Nanobody design against the S23 ribosomal protein

Target, the S23 ribosomal protein from candidate phyla bacteria: MFDFEQFPVYQKSEHYYAQALKILSNPKIDKNLKDQLKRASLSIVLNIAEGAGKYAKNDKKNFYVISKGSVNECVAILRILKIEGLIAEESFKVCYDLLLEIAKMLSGLINSMIQGDNRK

Starting nanobody: EVKLVESGGGLVQPGGSLRLSCAASGSTFSFVLMGWYRQTPGKQRDLVADIDSYGLAVYGDSVKGRFTISRDNTKNTVYLQMNSLKPEDTAVYYCYGLFVSAEEYWGQGTQVTVSS

Backbone model:
Amino acid sequence: MFDFEQFPVYQKSEHYYAQALKILSNPKIDKNLKDQLKRASLSIVLNIAEGAGKYAKNDKKNFYVISKGSVNECVAILRILKIEGLIAEESFKVCYDLLLEIAKMLSGLINSMIQGDNRK
Amino acid sequence: EVKLVESGGGLVQPGGSLRLSCAASGSTFSFVLMGWYRQTPGKQRDLVADIDSYGLAVYGDSVKGRFTISRDNTKNTVYLQMNSLKPEDTAVYYCYGLFVSAEEYWGQGTQVTVSS
């Protein structure tokens, strides 16, 4: 219904969040680490939506930059879960590949905001 | 009570096809993910495929290109089209659903047997 709901990067970020919820269902994972992953995962989604709603290109860019930082945070947490043996290799790969694609999409959006060709 | 009911399993020759269905009942909320896992005796359940409400899907490596997952949000139903079946696909297939609360729901399973 809202325009941002149809953006491919937004939809992919929601899909990643659903995959992260699967990981968060594991009772063996420390509560603090679960909370950190959930917050970082949600931050990806919310910052894409907020950036989409901004008028000025620099404002949009700032939110997309924050979202990309949260992608990195999720990757780091997932790598720690893998080191601790708390996430299966297949689950890690699914999330990692989604996060990599989200990062590429965000980089494309950010770059378009810097180049000056998008004056509106 | 939330229930997931699978159908469509059975016996098929190598190279054949099957279509699995799973209908969810008893839920006032839509699942954020629906999908399929499979299990052979003595092994853990492996992801076959899952799909979100936008239709974005993830597939296990061994089934990519042969299986297609789809979803009907109005019926709370997920489907798995299984083509080019191999003896290695023989397993019990479980319907899976995930709520936003991170609660997981499982069907009772349906047997798929691919005779060699």

All structures and binding effects here are computed predictions, not measurements.

1. The first candidate carried Asp50Lys/Tyr54His/Val58Thr. In the starting nanobody, Asp50 hydrogen-bonded to target Gln19 and salt-bridged to Lys22, Tyr54 lay against target Gln11 and Glu14, and Val58 against target His15 and Val94. The modelled interface deteriorated sharply, leaving no reliable pose. Placing a lysine near target Lys22 probably turned attraction into repulsion.

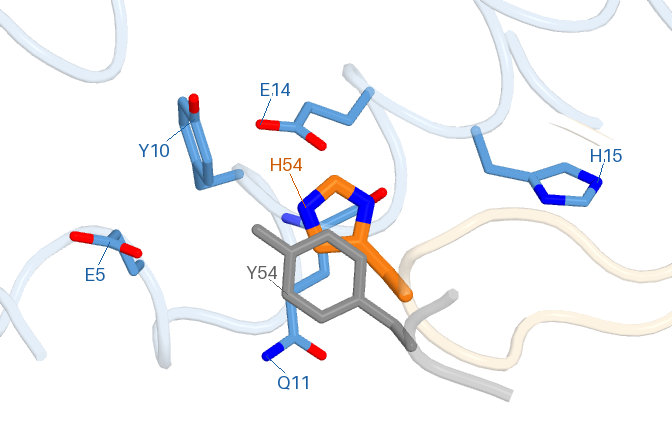
Tyr54His overlaid on the starting pose near target Gln11 and Glu14, with the old side chain gray, the new one orange and target residues blue. Throughout, dashed lines are the polar contacts of just the one model drawn; the discussion ignores those that don't recur across predictions.

2. Leu33Tyr/Leu56Gly/Leu98Phe replaced three leucines: Leu33 touched target Ala18, Gln19 and Lys22, Leu56 target Gln11 and His15, and Leu98 target Leu21 and Lys22. By the model, binding became far less likely. No dependable pose emerged; the rings may have crowded the helix while glycine removed packing.

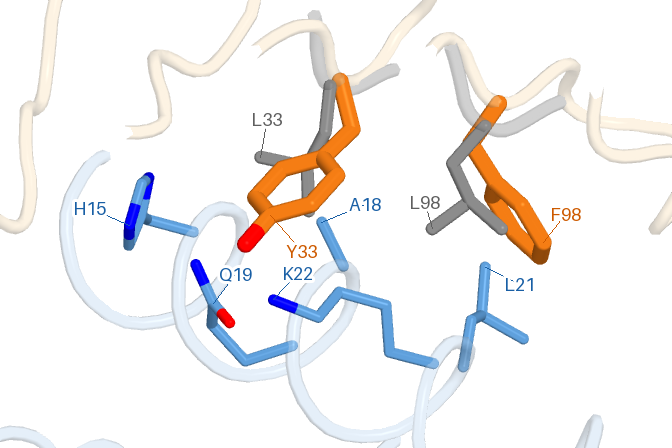
Leu33Tyr/Leu98Phe overlaid on the starting pose beside target Ala18, Leu21 and Lys22.

3. Val32Ser/Tyr54Arg/Ala102Ser changed residues resting on target Ala18, Gln11 and Glu14, and Leu21, respectively. The modelled interface deteriorated greatly. Arg54 nevertheless salt-bridged to target Glu14, and Ser102 hydrogen-bonded to the backbone of target Leu21, while Ser32 kept only faint contact. The new polar bonds may not have repaid the lost nonpolar packing.

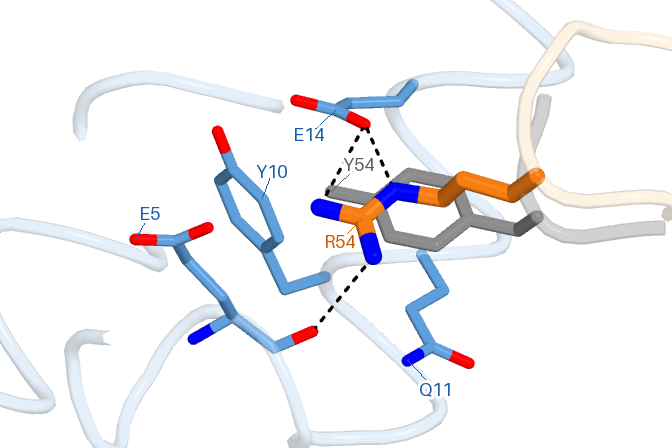
Tyr54Arg with target Glu5, Gln11 and Glu14.

4. Next came Leu33Ile/Asp52Ser/Tyr96Phe. Leu33 sat over target Ala18, Gln19 and Lys22, Asp52 hydrogen-bonded to target His15, and Tyr96 leaned on target Lys22. This candidate was much less likely to bind, by the model. Phe96 kept its contact, but Ile33 only grazed the helix and Ser52 lost the hydrogen bond. Either loss could have mattered.

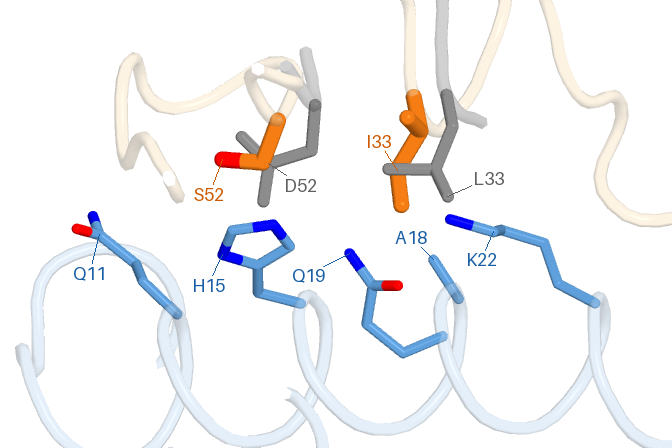
Leu33Ile/Asp52Ser with target His15, Ala18 and Gln19.

5. In Ala57Thr/Val58Thr/Ala102Ser, Ala57 had no stable partner, Val58 touched target His15 and Val94, and Ala102 touched target Leu21. The modelled interface improved, and this became the parent sequence. Thr58 hydrogen-bonded to target His15 and Gln19 while still meeting Val94; Thr57 and Ser102 made only light contact. Threonine adds a hydroxyl to a valine-like shape, which plausibly suited this partly polar patch, though no swap was tested alone.

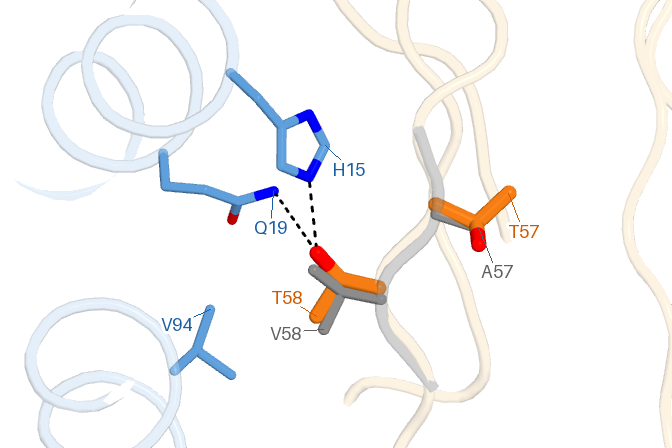
Ala57Thr/Val58Thr with target His15, Gln19 and Val94.

6. Asp52Ser/Phe99Leu/Val100Ala altered the aspartate bonded to target His15 and two residues that brushed target Leu21. Against the parent sequence, the modelled interface deteriorated markedly. Ser52 made no hydrogen bond, and binder Leu98 lost its packing against target Leu21, suggesting a looser hold at both sites.

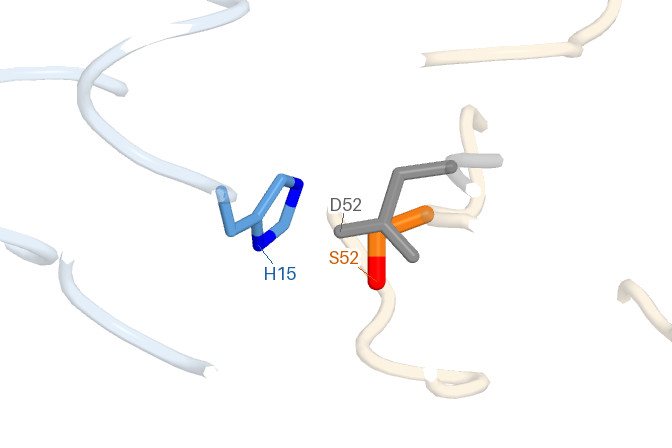
Asp52Ser with target His15.

7. Asp52Ser/Ser53Thr/Tyr96Leu replaced the same aspartate, a serine without steady contact, and the tyrosine against target Lys22. The model made binding far less likely. Leu96 still met that lysine and Thr53 skimmed target Glu14, but Ser52 lacked the bond to target His15. Binder Asp50 also lost its salt bridge, and Thr58 its bond to target Gln19. Asp52Ser, common to three setbacks, was the likeliest cause.

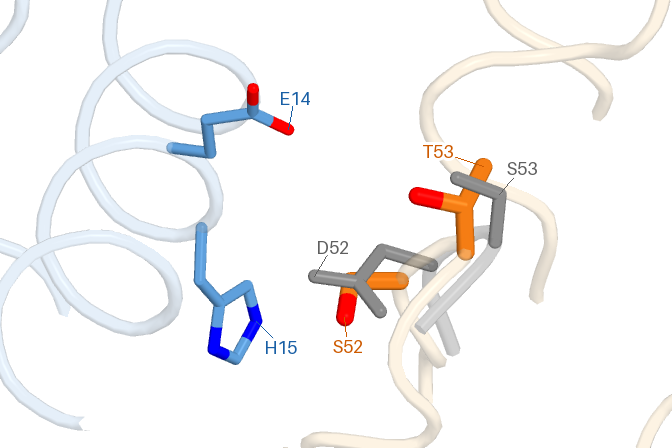
Asp52Ser/Ser53Thr with target Glu14 and His15.

8. Tyr54Gly/Tyr96Leu/Val100Ala trimmed side chains that met target Gln11 and Glu14, Lys22, and (faintly) Leu21. The candidate was more likely to bind, by the model, and became the parent sequence. Gly54 had no steady contact, binder Tyr37, Leu96 and Leu98 packed around target Lys22, and binder Asp61 salt-bridged to target Lys93. Packing along the hydrocarbon stem of target Lys22 may have offset its lost bonds to binder Tyr37 and Asp50. Thr58 also lost its bond to target Gln19, which therefore seemed dispensable.

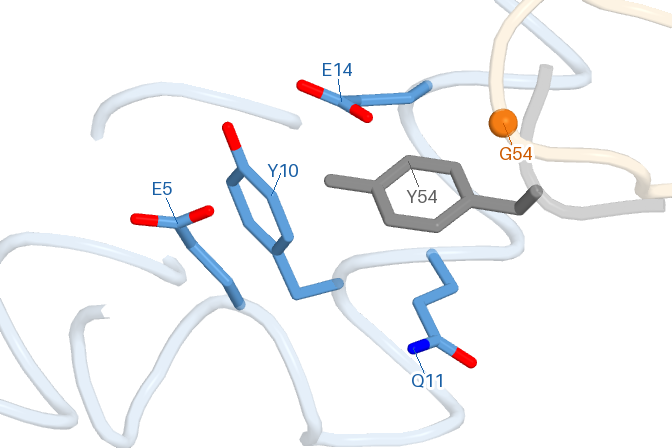
Tyr54Gly with target Gln11 and Glu14.

9. Leu33Phe/Asp50Lys/Ala100Val changed the leucine on target Ala18, the aspartate bonded to target Gln19, and an alanine grazing target Leu21. The modelled interface deteriorated severely, with no trustworthy pose. As in the first candidate, Lys50 may have been repelled by target Lys22, and the larger Phe33 may have fitted poorly.

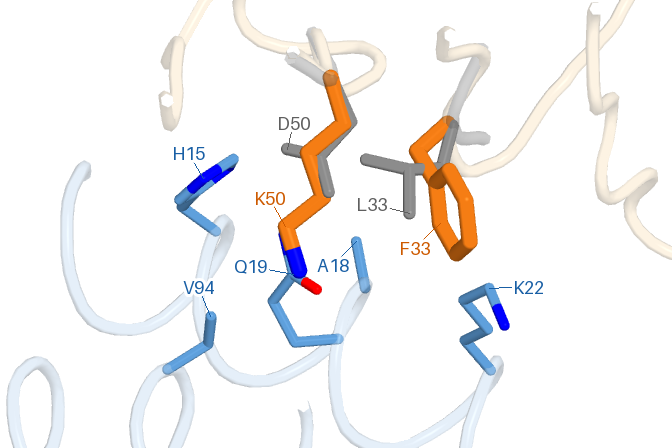
Leu33Phe/Asp50Lys overlaid on the parent pose near target Ala18, Gln19 and Lys22.

10. Asp50Leu/Ala100Trp again altered the partners of target Gln19 and Leu21. Binding was much less likely, by the model, which could not place the nanobody with confidence. A leucine side chain cannot supply the aspartate's hydrogen bond, and tryptophan may have been too bulky.

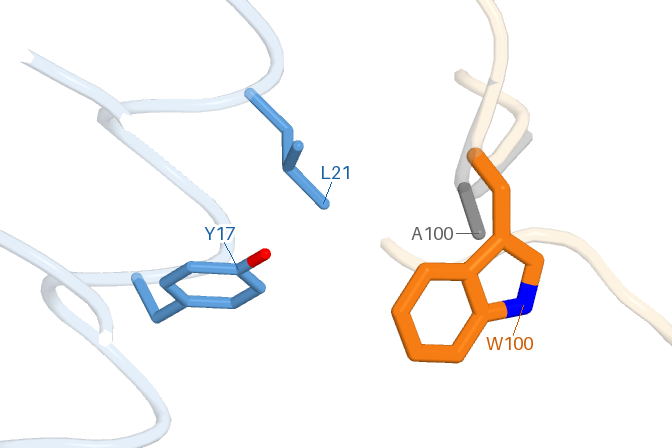
Ala100Trp overlaid on the parent pose beside target Tyr17 and Leu21.

11. Before Val32Asp/Leu96Trp/Ser102Thr, Val32 brushed target Ala18 and Leu21, and Leu96 lay on target Lys22. Ser102 by now hydrogen-bonded to the backbone of target Leu21 and touched Leu24 and Ser25. A large deterioration of the modelled interface followed, without a settled pose. Charge beside a nonpolar patch or added bulk could have been responsible.

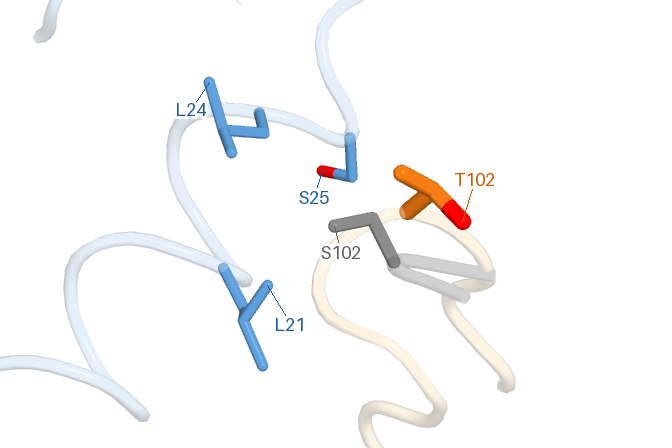
Ser102Thr overlaid on the parent pose near target Leu21, Leu24 and Ser25.

12. Thr57Ala/Ala100Val/Ser102Ala restored three starting residues. Thr57 and Ala100 had lightly touched target His15 and Leu21, respectively, and Ser102 held the backbone bond. The modelled interface deteriorated strongly. Ala102 still met target Leu24 and Ser25 but lost that bond, and binder Asp61 lost its salt bridge. The missing hydroxyl probably contributed.

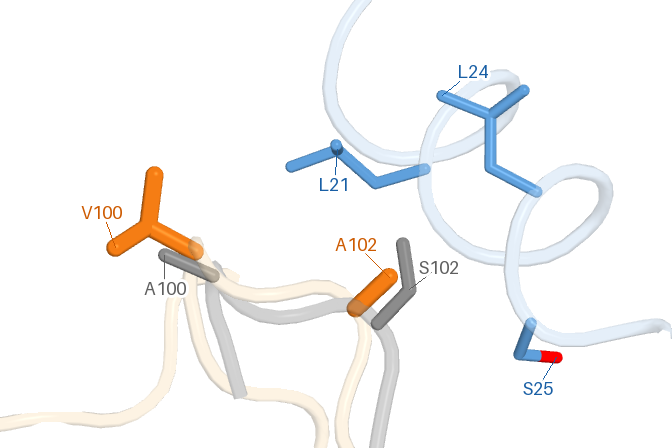
Ala100Val/Ser102Ala with target Leu21, Leu24 and Ser25.

13. Thr28Ile/Phe29Val changed two CDR1 residues with no lasting target contact. By the model, binding became more likely, and the swaps entered the parent sequence. Neither new residue engaged the target, so the contacts did not explain the gain.

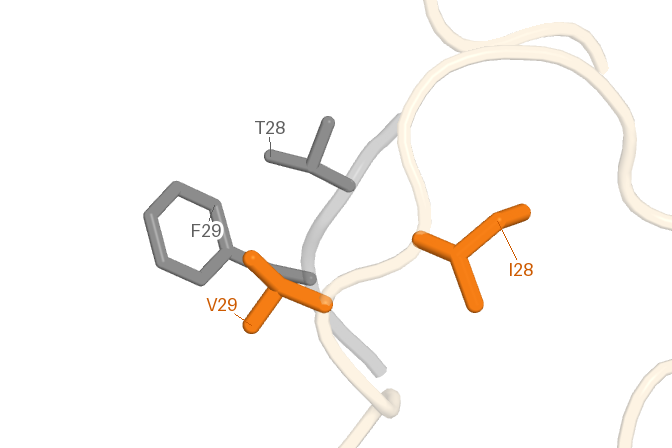
Thr28Ile/Phe29Val, with no target residue near enough to draw.

14. Leu33Met/Leu56Asn/Glu104Gln replaced the leucines on target Ala18 and on target Gln11 and His15, plus a glutamate that salt-bridged to target Lys22 and hydrogen-bonded to Ser25. The modelled interface deteriorated steeply, and the pose became uncertain. Lost charge pairing and lost leucine packing were both plausible causes.

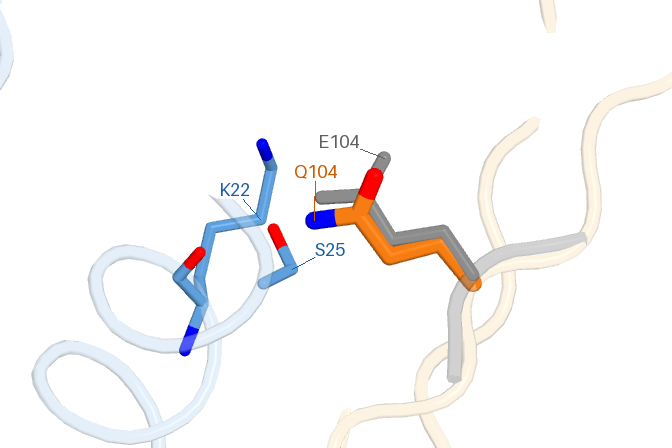
Glu104Gln overlaid on the parent pose beside target Lys22 and Ser25.

15. Thr58Ile/Ser102Thr altered residues hydrogen-bonded to target His15 and the target Leu21 backbone. The model rated this candidate far less likely to bind. Ile58 lay against target His15, Val94 and Leu98, and Thr102 against target Leu21, Leu24 and Ser25, but both bonds were gone. Extra packing apparently could not replace them.

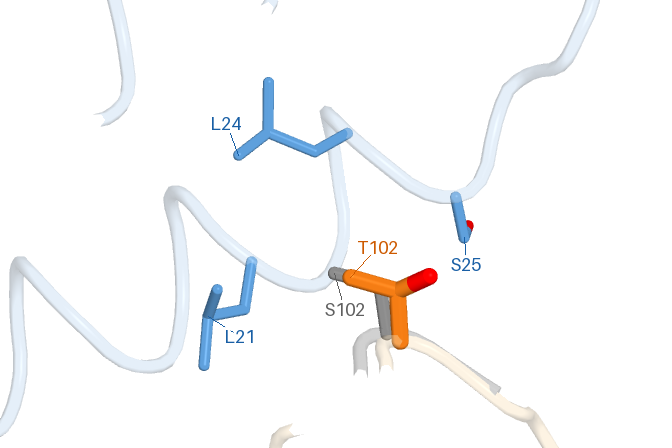
Ser102Thr with target Leu21, Leu24 and Ser25.

16. Leu56Tyr/Ser102Ala exchanged the leucine on target Gln11 and His15 and the serine bonded to target Leu21. The modelled interface deteriorated substantially. Tyr56 hydrogen-bonded to target Lys12 and kept His15 but left Gln11, while Ala102 again lacked the backbone bond. That recurring loss was a likely contributor, though the tyrosine could not be excluded.

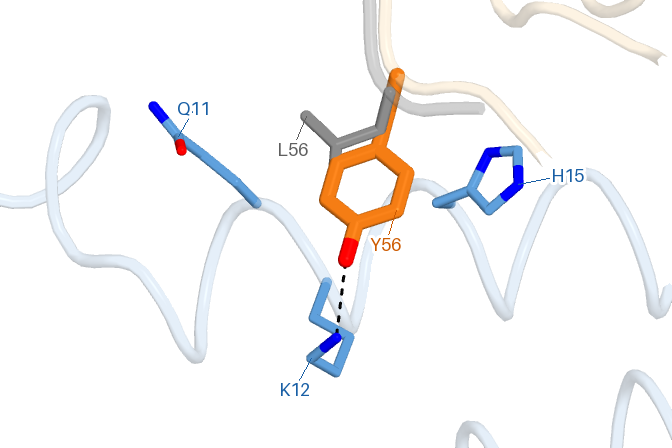
Leu56Tyr with target Gln11, Lys12 and His15.

The best design was candidate 13, which carried Thr28Ile/Phe29Val/Tyr54Gly/Ala57Thr/Val58Thr/Tyr96Leu/Val100Ala/Ala102Ser (numbered sequentially, not by an antibody scheme). By the model, it had a confident interface and was far more likely to bind than the starting nanobody.

Final sequence: EVKLVESGGGLVQPGGSLRLSCAASGSIVSFVLMGWYRQTPGKQRDLVADIDSGGLTTYGDSVKGRFTISRDNTKNTVYLQMNSLKPEDTAVYYCLGLFASSEEYWGQGTQVTVSS

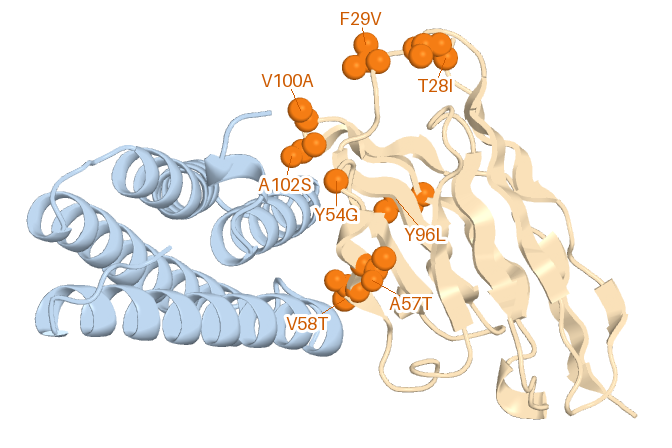
The final complex, with the target pale blue, the nanobody pale orange and the changed side chains as orange spheres.

The predictions favored a binder that followed the target helix from Gln11 to Ser25, mixing leucine packing with short polar side chains. Binder leucines at 33, 56, 96 and 98 covered target Gln11, His15, Ala18, Leu21 and Lys22, helped by binder Tyr37. Binder Asp52 and Thr58 hydrogen-bonded to target His15, Asp50 to target Gln19, and Ser102 to the target Leu21 backbone, while Glu104 paired with target Lys22. Small residues sufficed at binder positions 54 and 100.

The predictions disfavored candidates with lysine or leucine at binder position 50, serine at 52, isoleucine at 58, or alanine or threonine in place of Ser102. The same held for those that replaced the interface leucines, made position 32 polar or neutralized Glu104. Because swaps always came in groups, each of these preferences remained an inference.